The binder in this study, a nanobody, covered a helical surface of the Pcc1-like subunit of the KEOPS complex from Euryarchaeota. Two stretches of the target chain formed this surface, which mixed hydrophobic side chains, including a tryptophan, with polar and charged ones.

Target sequence: MIKMDRKIKLKIYTPNKDIVYKALKMEIDSAPYKKTSTIFENNEDFLYLQISSKDLSALRGTFNSYMNWLKVIMENLDE

Starting nanobody sequence: QVQLVESGGGLVQAGGSLRLSCAASGFTSSKGEEWWYRQAPGKEREWVAAITSDDGRTWYADSVKGRFTISRDNAKNTVYLQMNSLKPEDTAVYYCNVIGADRYGLPASYWGQGTQVTVSA

Structure prediction before any mutation:
Amino acid sequence: MIKMDRKIKLKIYTPNKDIVYKALKMEIDSAPYKKTSTIFENNEDFLYLQISSKDLSALRGTFNSYMNWLKVIMENLDE
Amino acid sequence: QVQLVESGGGLVQAGGSLRLSCAASGFTSSKGEEWWYRQAPGKEREWVAAITSDDGRTWYADSVKGRFTISRDNAKNTVYLQMNSLKPEDTAVYYCNVIGADRYGLPASYWGQGTQVTVSA
């Protein structure tokens, strides 16, 4: 049985778009999550983040990991 | 154990220059940004400059743009902050910081103990 991918899509608005993008991108690129796929783009107005998986537990775990990194990065920038 | 050691602080007259160093050791897994912060007496800590460990891109707070330069010597695992055209308002304790993973893979922020910079009129 083949299930459709579930997706989480986020727009992240920050006055420090370039540095937040680079910092989180480094963590995304080094992440060992084999059951999820991630799109992360530095658009003109916001950062776009999409996480996809057929496995809901993997989807939630990957999302939580990225949010933990985002929190530390934003705290360093006094956001 | 992760250690960050700042050095290079001191007393300098307005218009002068100082170069701060941050030597890092003890990282078991670190992929991240290296930062300089400062905290003046009675004020909140504020970030000053950042550099990325992979490609060396840099960012600066508006208050220091054009006067401060962050750089990295990868062979020495050391980050520098070159501070030119110093003003009395740059007086602060300067800290270096690294964001990295702890032993459990969770994000953590690591801080040095700081180096004092005092700029006299």

Residues are numbered sequentially along each chain, not by an antibody scheme. At the start, the binder's CDR2 loop lay against target K22 and M26, CDR3 covered target W69, V72 and N76, and CDR1 reached both stretches. Each trial altered the parent sequence, meaning the best design up to that point. All structures and outcomes here came from a predictive model rather than experiments, so real binding may differ.

## Trial 1: D54S

Binder D54, in CDR2, formed a salt bridge with target K22 and rested against M26. When it became serine, computed binding went down, and the model could not place the nanobody reliably. Serine is shorter than aspartate and uncharged, so losing the attraction to the lysine was a plausible cause.

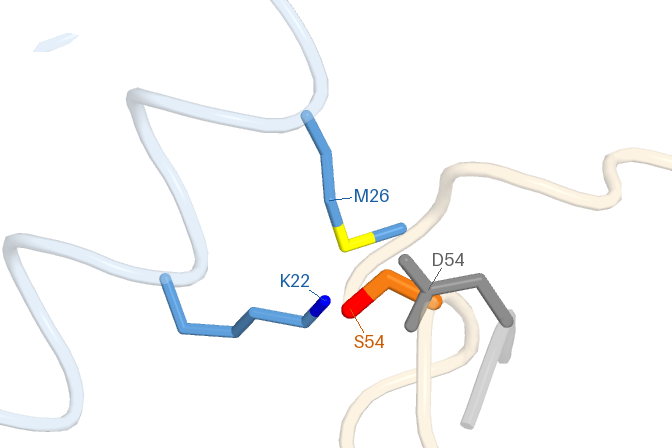
D54S overlaid on the parent's pose, with the old side chain in gray, the new one in orange, and target K22 and M26 in blue. In every panel, a dashed line is a polar contact in that particular model; the text goes by what most predictions agree on, which may be fewer bonds.

## Trial 2: N97S

N97S shortened a CDR3 residue that hydrogen-bonded to target N76. Predicted affinity was lower, with no dependable pose to inspect. Serine can also form hydrogen bonds, but these need the proper distance and angle, and its hydroxyl may have fallen short.

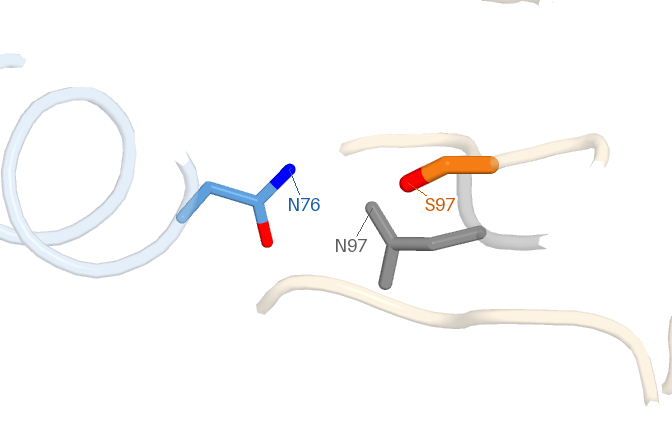
N97S beside target N76.

## Trial 3: W35I/I99Y

Two hydrophobic binder residues changed together: W35, which touched target I19, N76 and L77, and I99, which touched target W69, V72, I73 and N76. The pair was disfavored by the calculation, and the new contacts were uncertain. Isoleucine may have left a gap at 35, or tyrosine may have crowded the helix at 99, but the trial could not separate these effects.

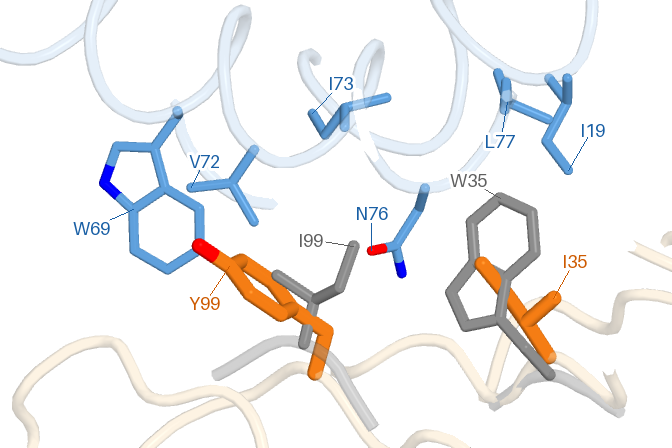
W35I/I99Y on the parent's pose, among target I19, W69, V72, I73, N76 and L77.

## Trial 4: W35A

Here binder W35 changed alone, trading the indole ring that lay against target I19, N76 and L77 for a methyl group. The result was a predicted loss, without a well-defined complex. This suggested that the broad ring mattered, probably because it buried hydrophobic surface on both stretches of the target at once.

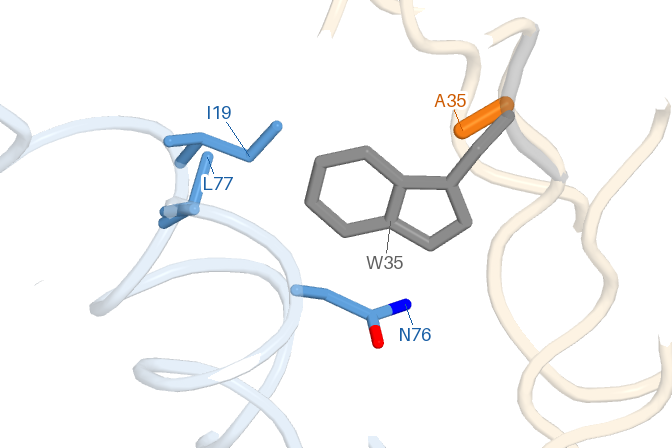
W35A superimposed on the parent's pose, with target I19, N76 and L77.

## Trial 5: K31Q/W59M

Binder K31 only grazed target M26 and S30, whereas binder W59 lay across target D18, I19 and K22. Replacing both was predicted to destabilize the complex, so the starting design remained the parent sequence. No clear pose emerged. Flexible methionine may have been a poor replacement for a flat ring, although the lost charge at 31 could also have contributed.

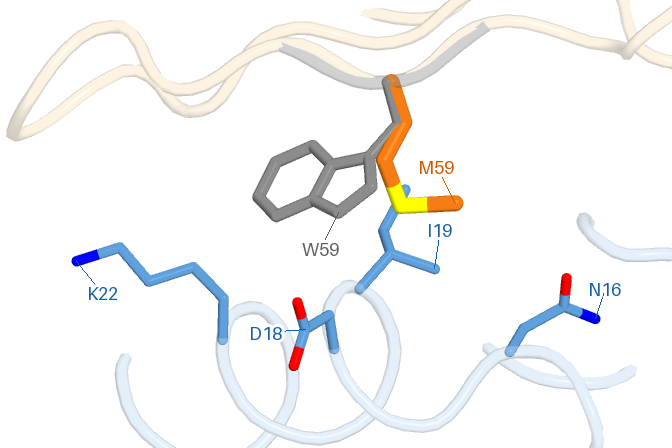
W59M on the parent's pose, near target N16, D18, I19 and K22.

## Trial 6: E33Q/P107Y

In CDR1, E33 touched target A23, and in CDR3, P107 sat against target N68, W69 and V72. With glutamine and tyrosine in their places, computed binding went up sharply, and this variant became the parent sequence.

Q33 hydrogen-bonded to target E27 and the backbone of A23. Y107 hydrogen-bonded to target S65 while leaning on N68 and W69. The whole nanobody also shifted: its W35 reached target A23, its R45 bonded to the backbone of target N76, and its Y37 moved its packing from target N76 to L77. Binder W47 and T52 lost contact with target L77 and K22, respectively.

Glutamine is about the size of glutamate, but it is neutral and can donate hydrogen bonds, which probably suited a site near the acidic E27. Tyrosine offered both a ring and a hydroxyl. Neither substitution was tested alone, so the credit belonged to the pair.

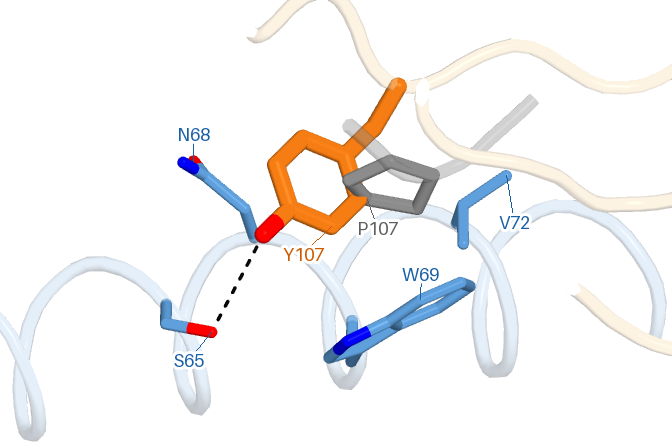
P107Y with target S65, N68, W69 and V72.

## Trial 7: G32D/I99F

Binder G32 made glancing contact with target E27 and W69, and binder I99 now rested on target W69 and V72. G32D/I99F brought a large predicted loss and left the nanobody's position unresolved. Aspartate may have been repelled by E27, and the phenylalanine ring may not have fitted the space that isoleucine filled.

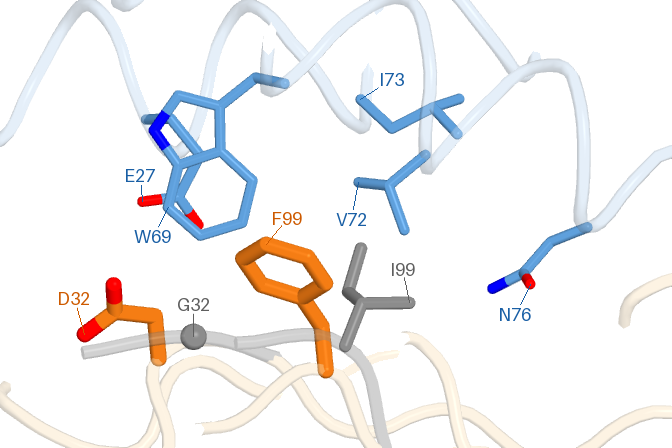
G32D/I99F overlaid on the parent's pose, with target E27, W69, V72, I73 and N76.

## Trial 8: G100Y/S109L

Both substitutions fell in CDR3, where G100 brushed target W69 and S109 hydrogen-bonded to target N76. Predicted affinity was much lower. Y100 found no consistent partner, and L109 packed against target V72 and N76 without the hydrogen bond. Binder Y107 also lost its packing on target N68, as did binder W111 on target N76. Covering a polar group without bonding to it can be costly, and replacing glycine may have strained the loop.

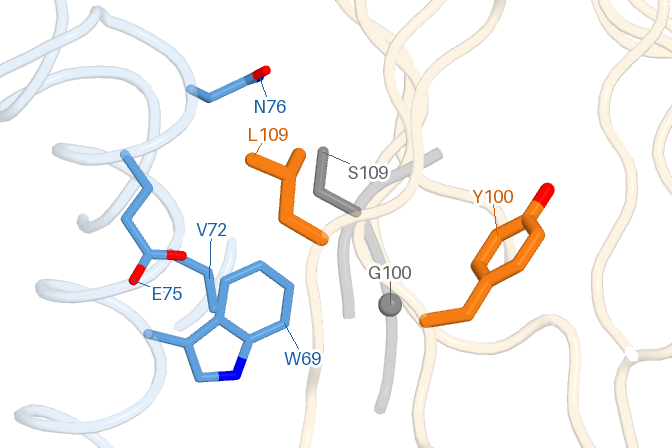
G100Y/S109L near target W69, V72, E75 and N76.

## Trial 9: I99L/S109F

This trial changed the branching of binder I99, which touched target W69 and V72, and put a ring in place of the S109 hydroxyl that bonded to target N76. The calculation strongly disfavored the combination and gave no trustworthy pose. Like leucine, phenylalanine at 109 could not supply the side-chain hydrogen bond, a possible common cause with the previous trial. The new shape at 99 may also have mattered.

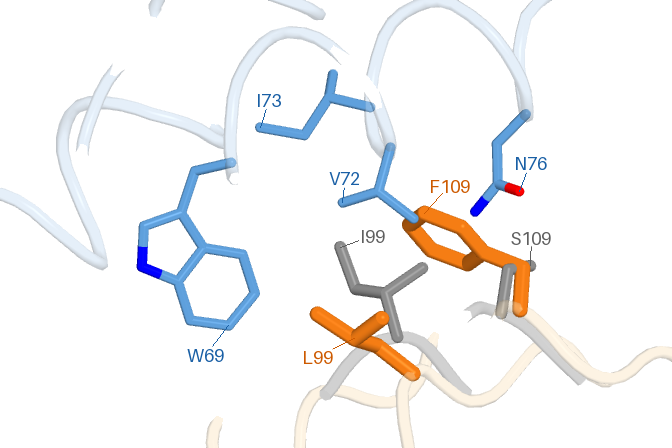
I99L/S109F on the parent's pose, facing target W69, V72, I73 and N76.

## Trial 10: R57K

R57, in CDR2, lay along target M26 and hydrogen-bonded to its backbone. With lysine there, computed binding went down steeply, and the model no longer settled on a pose. Both residues are positive, so charge alone was evidently not enough. Arginine's longer reach and flat guanidinium group, with its several hydrogen-bond donors, probably made the difference.

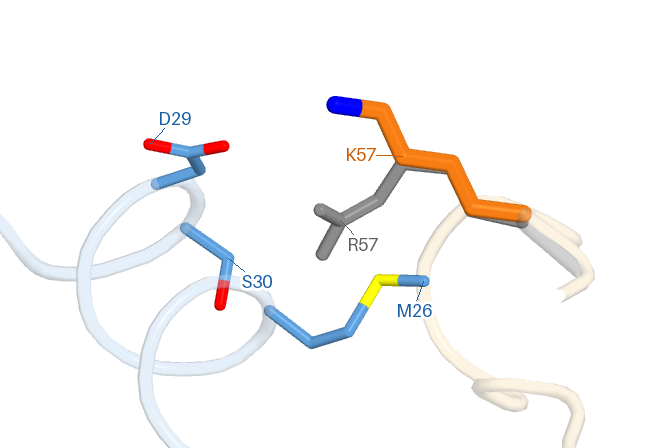
R57K superimposed on the parent's pose, with target M26, D29 and S30.

## Trial 11: A101L

A101L enlarged a CDR3 side chain that touched target W69. It gave a predicted gain and was carried into the parent sequence. L101 had no persistent contact with the target, however, so the contacts did not explain the improvement. An effect on the loop's shape was possible but unproven.

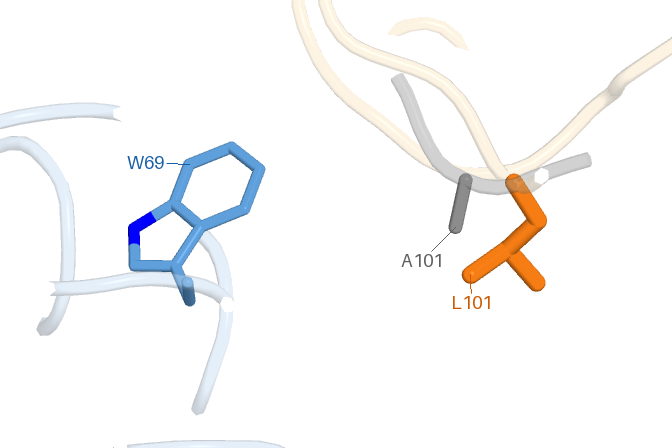
A101L and target W69.

## Trial 12: G32R/A108Y

Binder G32 lay at the fringe of target E27 and W69, while binder A108 had no regular contact with the target. Enlarging both was predicted to destabilize the complex greatly. R32 found no stable partner, and Y108 only skimmed target V72.

Contacts also rearranged elsewhere. Binder D54 and R57 lost hydrogen bonds to target S30, while binder K31 gained one. Binder W35 exchanged target I19 for L77, and Q33 added packing on target A23. The loss may have reflected this disturbance of CDR2, but it could not be assigned to either substitution.

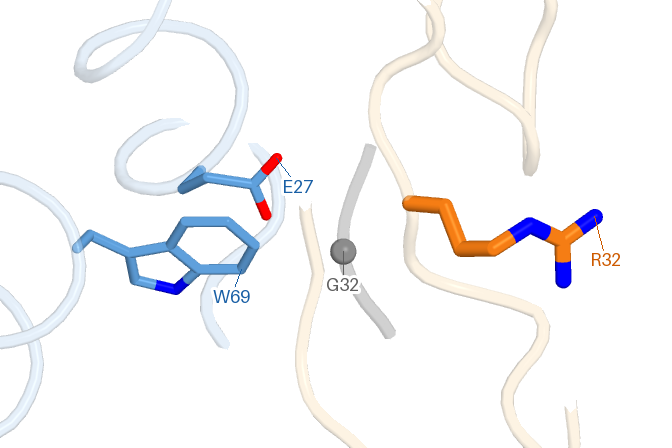
G32R with target E27 and W69.

## Trial 13: G32E/Y107M

By now binder Y107 packed against target E27, N68 and W69, hydrogen-bonded to E27, and used its backbone to bond to N68. It was replaced together with binder G32, which still lightly touched E27 and W69. Predicted affinity was far lower.

M107 touched target N68, W69 and V72 but made neither hydrogen bond, and E32 did not engage the target. Binder R57 gained a salt bridge with target D29 but lost its bond to S30. Binder K31 lost a salt bridge with target E27, and binder W35 parted from target I73. Taking partners away from E27 while adding a negative charge nearby was a likely source of the loss.

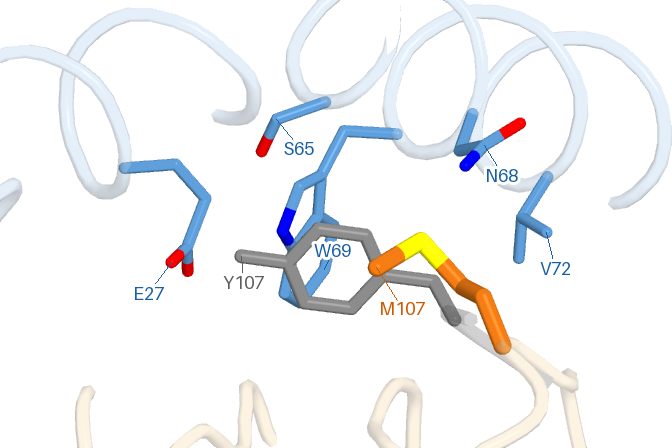
Y107M among target E27, S65, N68, W69 and V72.

## Trial 14: K31I/G32R

Binder K31 lay against target E27 and formed a salt bridge with it, while the neighboring G32 scarcely reached target E27 and W69. K31I/G32R moved the positive charge one position along CDR1. The calculation favored this variant, which became the parent sequence.

R32 took over both the packing and the salt bridge with E27. I31 made no lasting target contact, and binder Q33 gave up its hydrogen bond to E27. The same arginine had found no partner in trial 12, where K31 was still present. Removing a competing lysine may have freed E27, although the absence of A108Y could also have explained the difference.

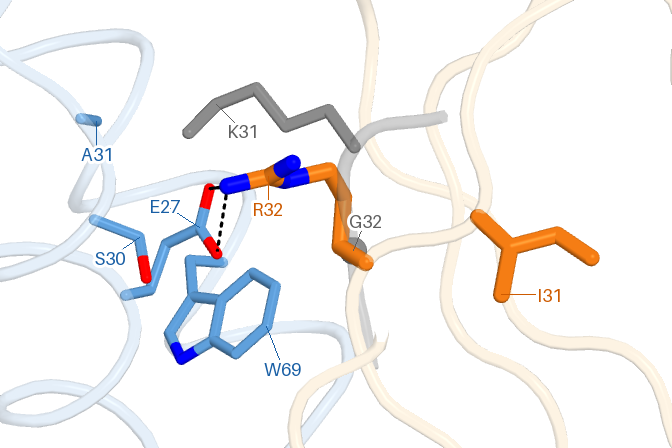
K31I/G32R near target E27, S30, A31 and W69.

## Trial 15: W59F/S109N

Binder W59 now covered target K22 and M26, and binder S109 still bonded to target N76. With a smaller ring at 59 and an amide at 109, computed binding went down. F59 touched target I19 and K22 but not M26, N109 kept a hydrogen bond to N76, and binder Y37 slid from target L77 to N76. Reduced coverage of M26 was a reasonable explanation, though a cost from N109 could not be excluded.

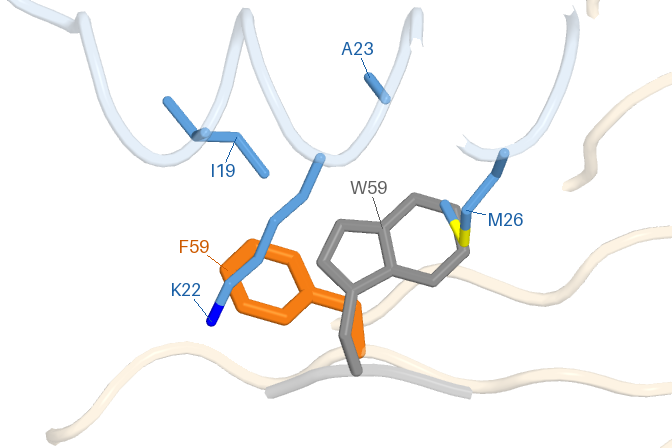
W59F with target I19, K22, A23 and M26.

## Trial 16: Q33L/I99R

Binder Q33 bonded to the backbone of target A23 and touched W69, while binder I99 lay on target W69 and V72. Making the first nonpolar and the second charged produced a large predicted loss, with no reliable placement. Leucine's side chain could not form the hydrogen bond, and burying arginine against a hydrophobic patch was probably costly.

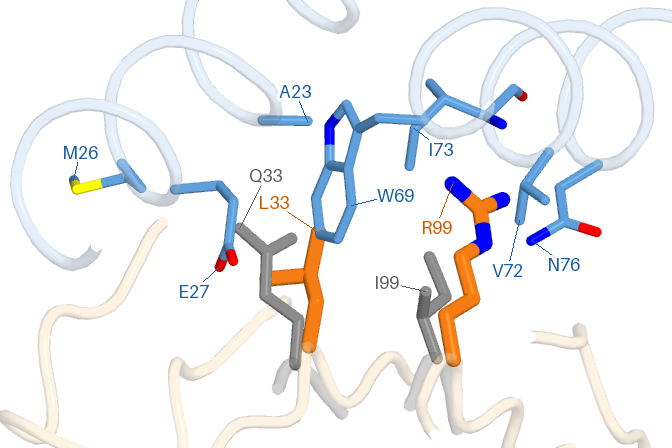
Q33L/I99R on the parent's pose, with target A23, M26, E27, W69, V72, I73 and N76.

## The best design and what the predictions favored

The best design came from trial 14. It carried K31I/G32R/E33Q/A101L/P107Y, had a confidently modelled interface, and showed much higher predicted affinity than the starting nanobody.

Final sequence: QVQLVESGGGLVQAGGSLRLSCAASGFTSSIRQEWWYRQAPGKEREWVAAITSDDGRTWYADSVKGRFTISRDNAKNTVYLQMNSLKPEDTAVYYCNVIGLDRYGLYASYWGQGTQVTVSA

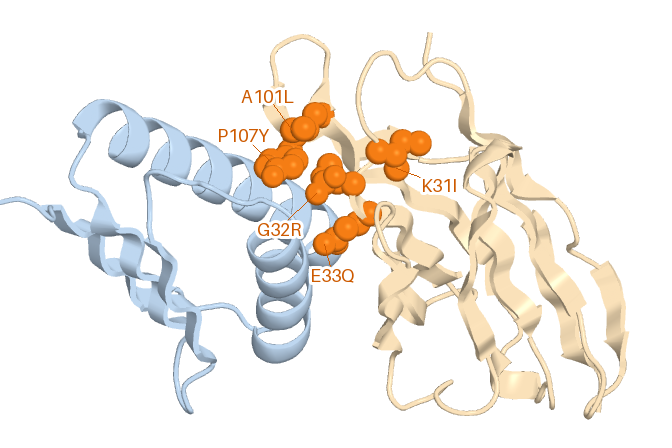
The whole final complex, with the target in pale blue, the binder in pale orange, and side chains that differ from the start as orange spheres.

The predictions favored a binder that covered the target's hydrophobic residues with well-fitted side chains: W35 on target I19, A23 and I73, I99 on target W69 and V72, and W59 on target M26 and K22. Around these, they favored specific polar partners. Target E27 was met by a positive charge at binder position 32 and a tyrosine at 107, and the backbone of target A23 by a neutral amide at 33. Binder D54 and R57 bonded to target S30, with R57 also holding the M26 backbone. Target N76 drew hydrogen bonds from binder R45, N97 and S109. Leucine was preferred at 101 for no evident reason.

On the binder, the predictions argued most directly against shortening W35, D54, R57 or N97, each of which was changed alone. They also disfavored variants with an acidic residue at 32, a smaller side chain at 59, a hydrophobic one at 109, or any tested replacement of I99, although those substitutions always came in pairs. Overall, they favored keeping the hydrophobic fit and satisfying the target's polar groups over simply adding bulk.